Biochemist: What surface does this minibinder cover on its target, the manganese transport regulator from Lactobacillales?

The target sequence: MTPNKEDYIKTIYKLGGKDEFVTNKAINQMLDLSAASTTEMLNKLVHDGTVEYIRYKGAKLTQKGIKVAERLIRSHKIWEVFLVNSLGFSGESVHDQAEILEHASSVEMTERLAEFLGNPTHCPHGEEIPPYSE

The starting binder: NVLAGMTPAQIAAAIRILDDLEGLFEDARDEQRRRYERRKRRAAAGLPPLPEDEDLVGMTEAEVDRPDLIAIAILQAAKDFAIEMLRKRRQ

Predicted complex (target, then binder):
Amino acid sequence: MTPNKEDYIKTIYKLGGKDEFVTNKAINQMLDLSAASTTEMLNKLVHDGTVEYIRYKGAKLTQKGIKVAERLIRSHKIWEVFLVNSLGFSGESVHDQAEILEHASSVEMTERLAEFLGNPTHCPHGEEIPPYSE
Amino acid sequence: NVLAGMTPAQIAAAIRILDDLEGLFEDARDEQRRRYERRKRRAAAGLPPLPEDEDLVGMTEAEVDRPDLIAIAILQAAKDFAIEMLRKRRQ
Repeated sequence: MTPNKEDYIKTIYKLGGKDEFVTNKAINQMLDLSAASTTEMLNKLVHDGTVEYIRYKGAKLTQKGIKVAERLIRSHKIWEVFLVNSLGFSGESVHDQAEILEHASSVEMTERLAEFLGNPTHCPHGEEIPPYSE
Repeated sequence: NVLAGMTPAQIAAAIRILDDLEGLFEDARDEQRRRYERRKRRAAAGLPPLPEDEDLVGMTEAEVDRPDLIAIAILQAAKDFAIEMLRKRRQ
């Protein structure tokens, strides 16, 4: 199964693509994909306006791309808070379930869950949760 | 346990929030099923997928359903737990 657009955007963000261009090689290695698949997806993301691409430098997120990445990370961390603090889950299943749920969660769903949780600012691992932005 | 510090009224409100959230995922699941069936009908007719359905290409029905089903199951479990807590507080 090929990673969807959202997985690419998150990967670029995690590699520092908010602030700097990240190479196609770094993206390929993190996603364990071929160079051809990566190039094809990067072209789609440029067309969508989420990625800026410069030959020989690689990919950097646009403002639109940064918002998409931070929305996904927020949803992921909000689900982790719910699974750990409300339901008492632990271990690898917490991360794996949150990874699945972030792609299914609309902004409305995520914000309703955040409200239920008392609008946490940090995940169970102590990391900051990105604030919601339009 | 976030429910442990709540009054009965707060627990009842939490149950309503969880129920509303479950409904949002049920609606999303119904929409994903409609998109899946539309993609299948178009493929059977030899037509390309609609642009908005391209993300479903290559997915099985179970794969399309799974994320929403996981969310629904988790929310149902949380709701059942909150309902039981409310009952115990009323004796």

Structural biologist: It covers a mostly helical patch of aromatic and aliphatic side chains, with some charged ones among them, using its own helices 1 and 3. All structures and outcomes here are computed, with nothing measured.

Biochemist: What happens with the binder substitutions Gln10 to Glu and Ala45 to Asn?

Structural biologist: Both sit in helix 1, without lasting contact with the target. The mutant ranks about level with the start, which stays the best design so far. Neither new side chain engages the target.

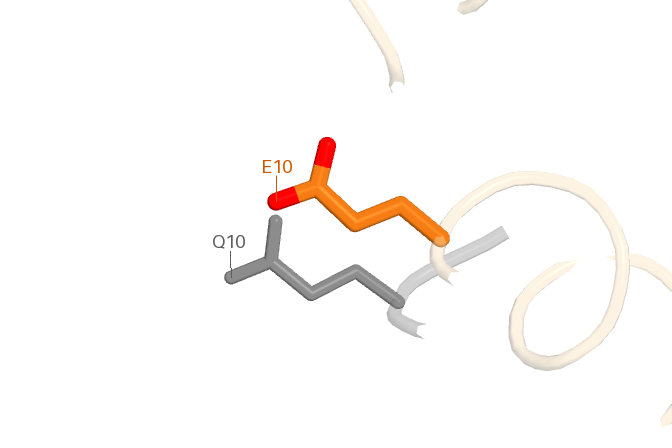
Binder Gln10 to Glu, with the old side chain gray and the new one orange; target residues, blue in close-ups, are too distant to appear here. Here and below, any dashes link polar atoms that lie close in one sampled model; the discussion ignores those that don't recur across predictions.

Biochemist: And Ala14 to Gln with Glu63 to Gln?

Structural biologist: Ala14, in helix 1, rests against target Phe116, while Glu63 in helix 3 has no regular partner. This ranks better, and both substitutions carry forward. Gln14 keeps the packing and adds a hydrogen bond to the Phe116 backbone, and binder Ile74 gains contact with target Leu87. The hydrogen bond is a plausible cause, though the substitutions come together.

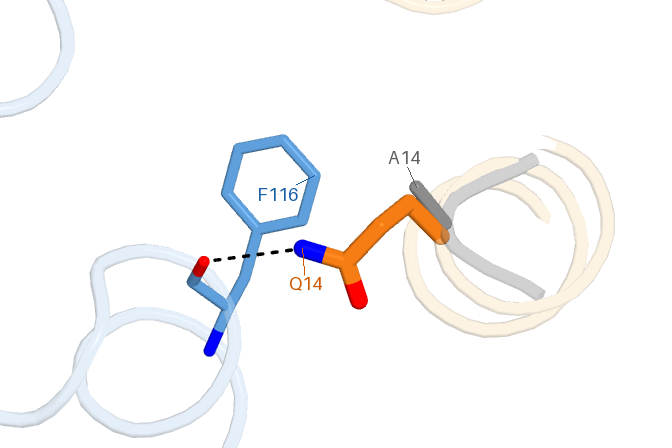
Binder Ala14 to Gln beside target Phe116.

Biochemist: What about Arg66 to Gln?

Structural biologist: Arg66, in helix 3, only grazes target Ile100. The mutant ranks worse, so arginine stays. Gln66 makes no persistent contact, but losing so faint a touch hardly explains the drop.

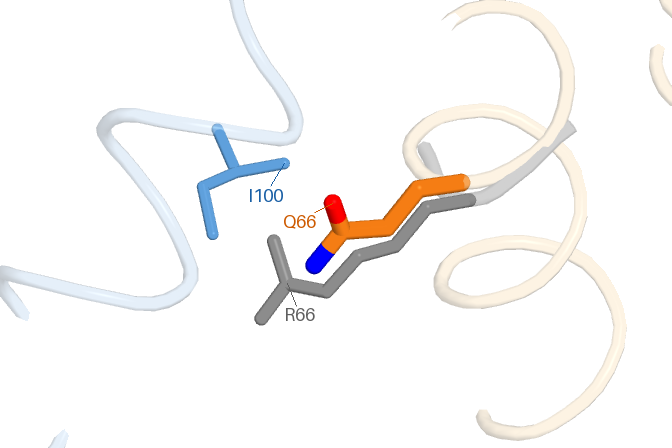
Binder Arg66 to Gln near target Ile100.

Biochemist: How does Phe25 to Lys with Asp68 to Trp fare?

Structural biologist: Phe25, in helix 1, nestles against target Trp79, Ala104, Ser105 and Met109, and Asp68 in helix 3 brushes Ala104. The pair ranks far worse than the best design so far and is dropped. The binder cannot be placed reliably. A charge in a largely nonpolar site could be responsible, as could the tryptophan's bulk.

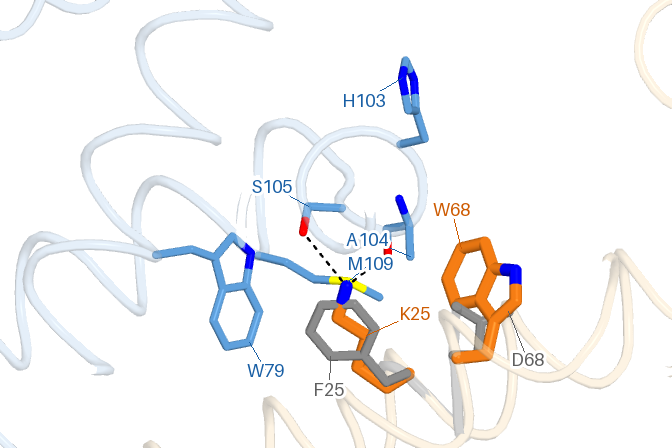
Binder Phe25 to Lys and Asp68 to Trp, with target Trp79, His103, Ala104, Ser105 and Met109.

Biochemist: And Pro67 to Trp with Ala78 to Phe?

Structural biologist: These small helix 3 residues lie against target Ile100 and Phe82, respectively. The mutant ranks far worse, with no trustworthy bound arrangement, and is set aside. Perhaps one or both sites lack room for a large ring.

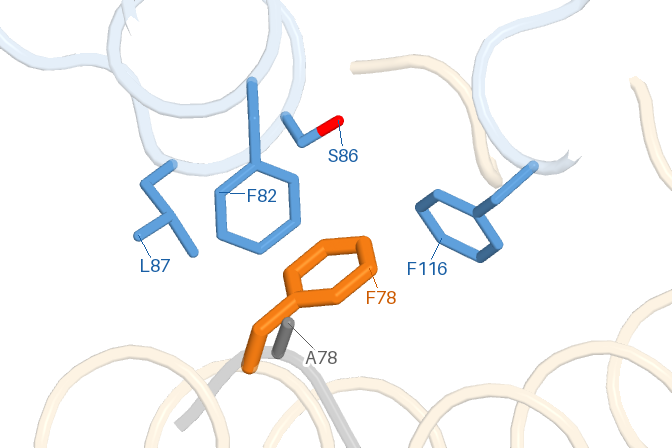
Binder Ala78 to Phe, with target Phe82, Ser86, Leu87 and Phe116.

Biochemist: What comes of Gln14 to Phe with Arg66 to Ile?

Structural biologist: Gln14 packs against target Phe116 and hydrogen bonds to its backbone, while Arg66 skims target Ile100. This ranks far worse, so neither is kept. The complex is too uncertain to read. Phenylalanine's side chain cannot form that hydrogen bond, but replacing Arg66 alone already hurts, so both may contribute.

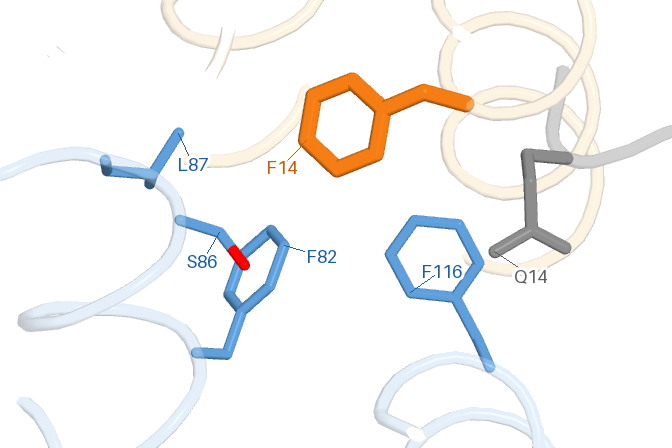
Binder Gln14 to Phe, with target Phe82, Ser86, Leu87 and Phe116.

Biochemist: How about Leu24 to Ile with Ala77 to Ser?

Structural biologist: Leu24, in helix 1, lies across target Glu108, Met109 and Arg112, and Ala77 in helix 3 just reaches target Leu87. The mutant ranks far worse and is discarded, with no dependable placement. Isoleucine branches nearer the backbone than leucine, which might spoil the fit or the helix, though the serine could also matter.

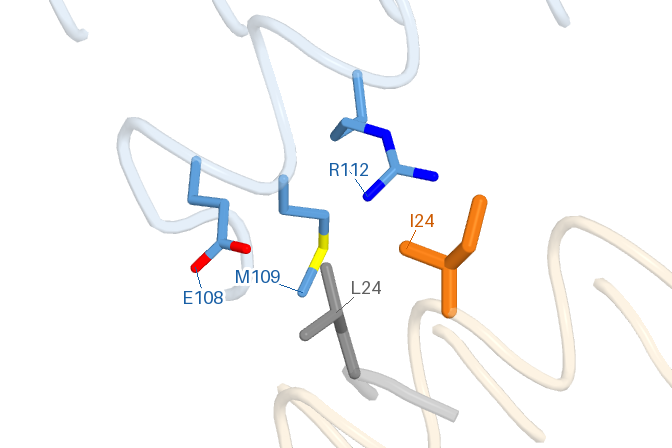
Binder Leu24 to Ile, with target Glu108, Met109 and Arg112.

Biochemist: And Leu24 to Ile paired with Leu18 to Phe?

Structural biologist: Leu24 has those same partners, and Leu18 in helix 1 meets target Phe82 and Phe116. Again the mutant ranks far worse, its position unresolved, and both leucines stay. Suspicion falls on the shared isoleucine, although it never appears alone and Phe18 might crowd the target's rings.

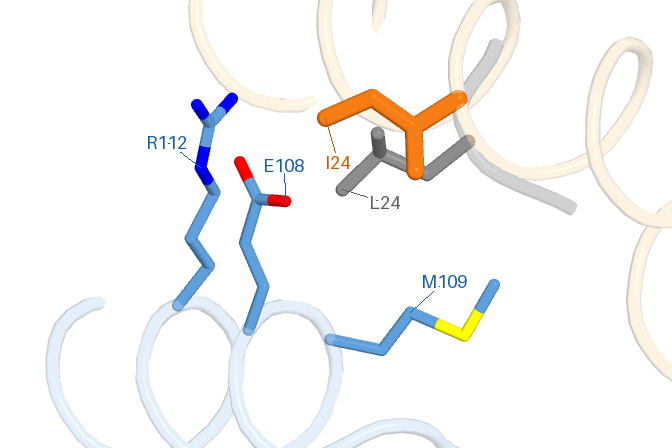
Binder Leu24 to Ile, overlaid on the earlier design's pose, with target Glu108, Met109 and Arg112.

Biochemist: What about Leu24 to Asp with Ala45 to Asn?

Structural biologist: Leu24 covers target Glu108, Met109 and Arg112, whereas Ala45 has no stable partner. This ranks far worse and is not kept. Asp24 still meets Met109 and forms a salt bridge with Arg112, but loses the Glu108 packing. Since Asn45 looks harmless in the first mutant, aspartate is the likelier cause: it offers less nonpolar surface and puts negative charge near Glu108.

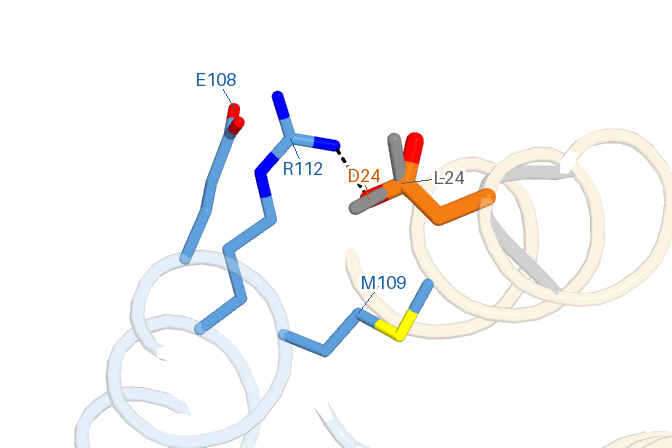
Binder Leu24 to Asp, with target Glu108, Met109 and Arg112.

Biochemist: What does Phe81 to Ile do?

Structural biologist: Phe81, in helix 3, has no consistent contact with the target. The mutant ranks far better and becomes the best design so far. Ile81 only brushes target Ser86 and Leu87, too little to explain so large a gain. Possibly the smaller side chain lets the helix settle more easily.

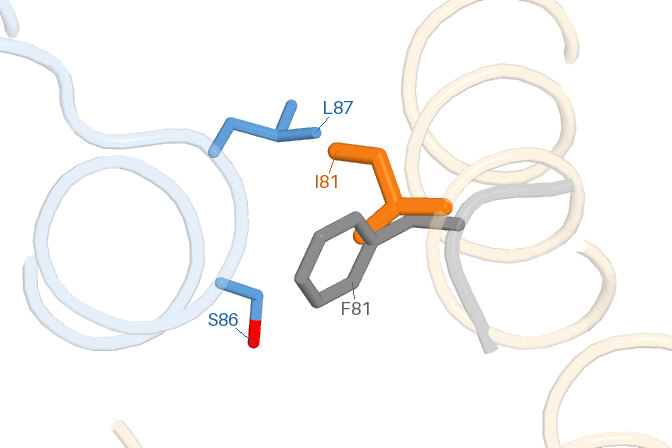
Binder Phe81 to Ile near target Ser86 and Leu87.

Biochemist: And Asp68 to Asn with Ile74 to Leu?

Structural biologist: Asp68 lightly touches target Ala104, and Ile74, also in helix 3, sits against target Phe82, Leu83 and Leu87. The pair ranks better, and both carry forward. Asn68 keeps its light touch, while Leu74 retains only Leu83 and Leu87. Binder Leu18 also loses target Phe82, and binder Phe25 loses target Ala104. The contacts leave the gain unexplained; removing a charge or leucine's preference for helices might help.

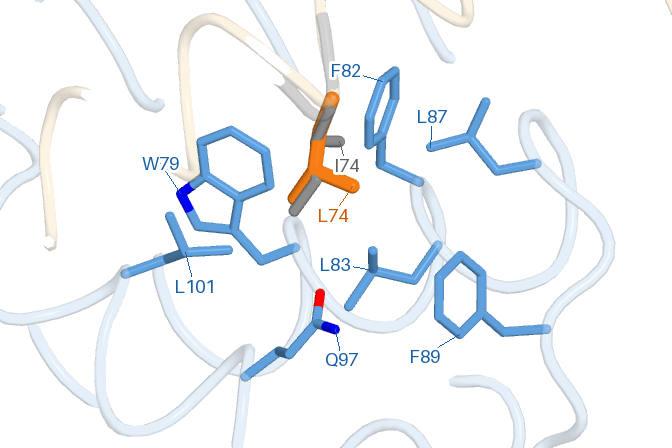
Binder Ile74 to Leu amid target residues including Trp79, Phe82, Leu83 and Leu87.

Biochemist: How does Leu75 to Arg fare?

Structural biologist: Leu75, in helix 3, leans on target Phe82. Arginine ranks far worse, so leucine stays. No credible bound structure emerges, probably because a charged group is costly to bury against this aromatic surface.

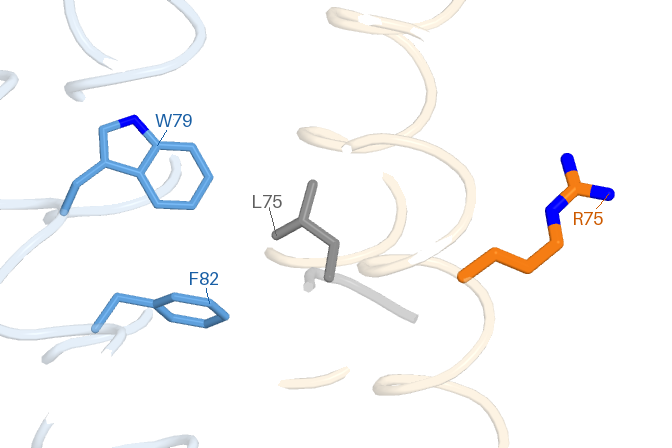
Binder Leu75 to Arg, overlaid on the earlier design's pose, with target Trp79 and Phe82.

Biochemist: And Leu75 to Met with Lys88 to Leu?

Structural biologist: Leu75 has that Phe82 contact, while Lys88, further along helix 3, has no settled partner. The ranking is essentially unchanged, and neither is adopted. Met75 reaches target Trp79 as well as Phe82, and Leu88 stays unengaged. Position 75 seems to tolerate another flexible, nonpolar side chain.

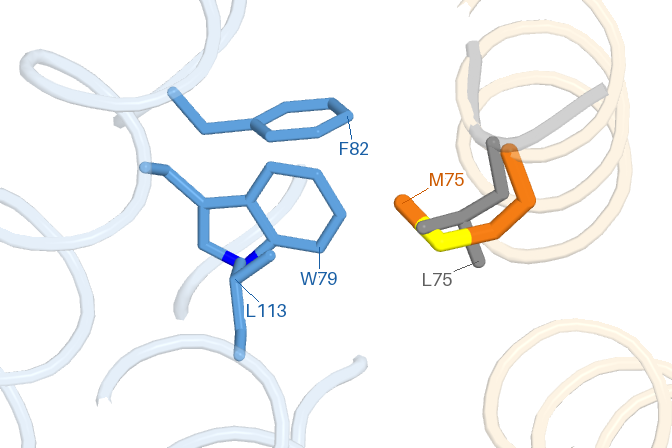
Binder Leu75 to Met, with target Trp79, Phe82 and Leu113.

Biochemist: What about Glu54 to Ala?

Structural biologist: Glu54, in helix 2, makes glancing contact with target Lys44. The mutant ranks about the same, so glutamate remains. Alanine gives up that contact, which suggests it contributes little.

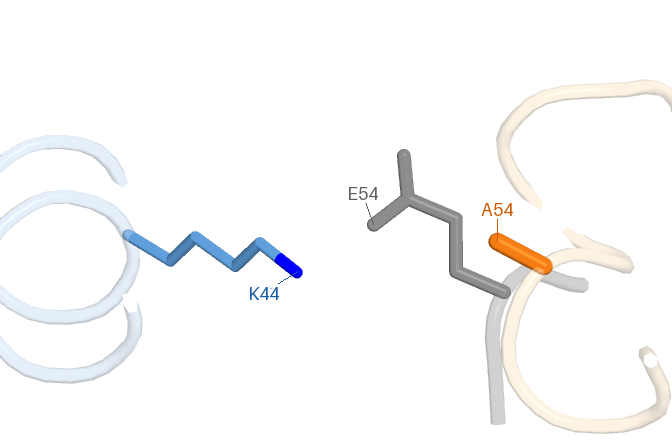
Binder Glu54 to Ala near target Lys44.

Biochemist: What happens with Gln14 to Arg and Leu24 to Phe?

Structural biologist: Gln14 has its packing and backbone hydrogen bond with target Phe116, and Leu24 now rests on target Glu108 and Met109. This ranks about even with the best design so far, which stands. Both new residues preserve those interactions, which may be why they are tolerated. Elsewhere, binder Phe25 regains target Ala104 and binder Leu75 loses target Phe82.

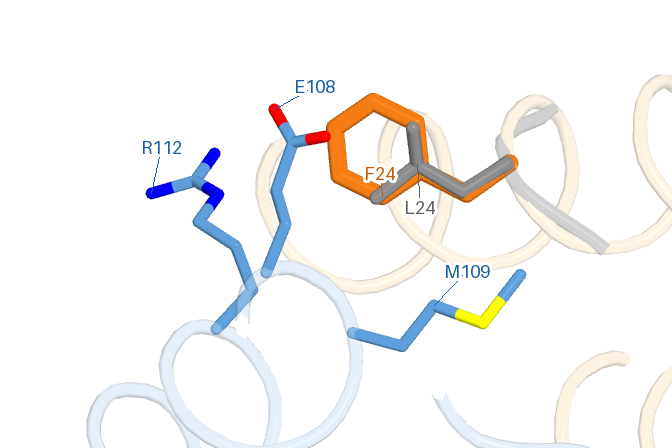
Binder Leu24 to Phe, with target Glu108, Met109 and Arg112.

Biochemist: And Ile70 to Leu with Ala78 to Ile?

Structural biologist: In helix 3, Ile70 contacts target Ile100 and Leu101, and Ala78 contacts target Phe82. The mutant ranks worse and is left behind. Leu70 keeps the same partners, while Ile78 adds target Ser86. Both mutants that enlarge Ala78 lose ground, hinting at tight space, but each includes another substitution.

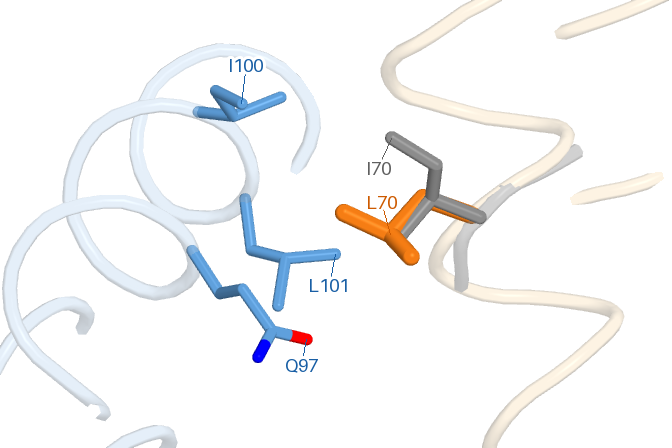
Binder Ile70 to Leu, with target Gln97, Ile100 and Leu101.

Biochemist: How about Asp20 to Tyr?

Structural biologist: Asp20, in helix 1, forms a salt bridge with target Arg112. Tyrosine ranks much the same and is not taken up. It hydrogen bonds to target Glu108 and lies against both Glu108 and Arg112, perhaps making up for the lost salt bridge.

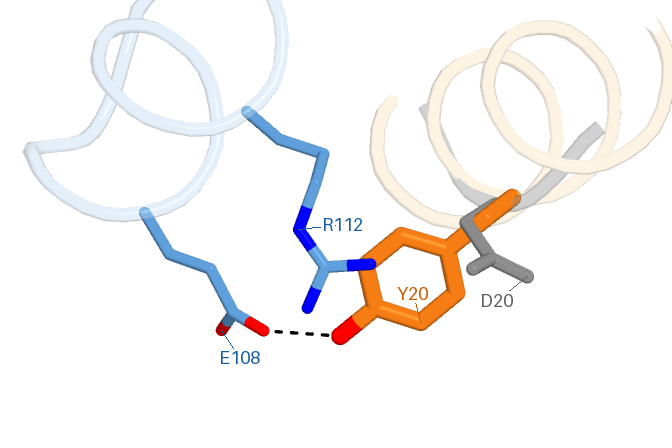
Binder Asp20 to Tyr, with target Glu108 and Arg112.

Biochemist: Which design ranks highest overall?

Structural biologist: The one combining Ala14 to Gln, Glu63 to Gln, Asp68 to Asn, Ile74 to Leu and Phe81 to Ile. It ranks far better than the start, and its interface is predicted with confidence.

Its sequence: NVLAGMTPAQIAAQIRILDDLEGLFEDARDEQRRRYERRKRRAAAGLPPLPEDEDLVGMTEAQVDRPNLIAIALLQAAKDIAIEMLRKRRQ

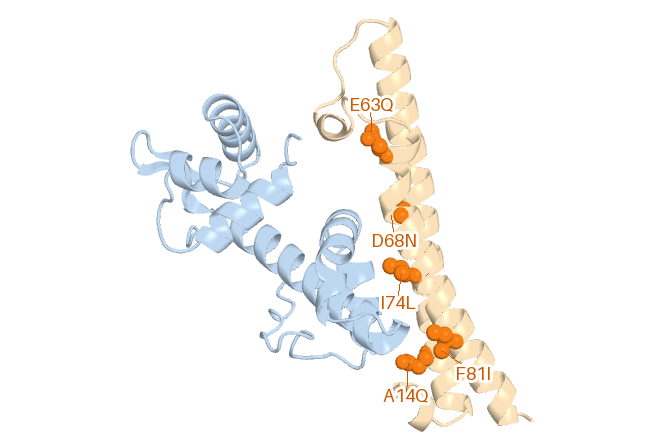
The whole final complex, with the target pale blue, the binder pale orange and side chains that differ from the start as orange spheres.

Biochemist: So what does this target want from a binder?

Structural biologist: The predictions favor a largely nonpolar face built from two helices. On binder helix 1, Ile17 and Leu18 cover target Phe116, while Leu21, Leu24 and Phe25 gather around target Met109, with Phe25 also reaching target Trp79. On binder helix 3, Pro67 and Ile70 meet target Ile100, Ala71 meets target Trp79, Leu74 meets target Leu83 and Leu87, and Leu75 and Ala78 meet target Phe82.

Within that face, they favor leucine or methionine at binder position 75, leucine or apparently phenylalanine at 24, and probably something small at 78. Around it, they favor a side chain at 14 that can hydrogen bond to the target backbone, such as glutamine or arginine, and aspartate or tyrosine at 20 to engage target Arg112. Isoleucine is preferred to phenylalanine at 81, and arginine to glutamine at 66, although both positions make little contact.

The predictions argue against arginine at 75 and, most likely, aspartate at 24, even with its salt bridge. With less certainty, because these come paired with other substitutions, they also discourage isoleucine at 24, lysine at 25, and large aromatic rings at 14, 18, 67, 68 and 78.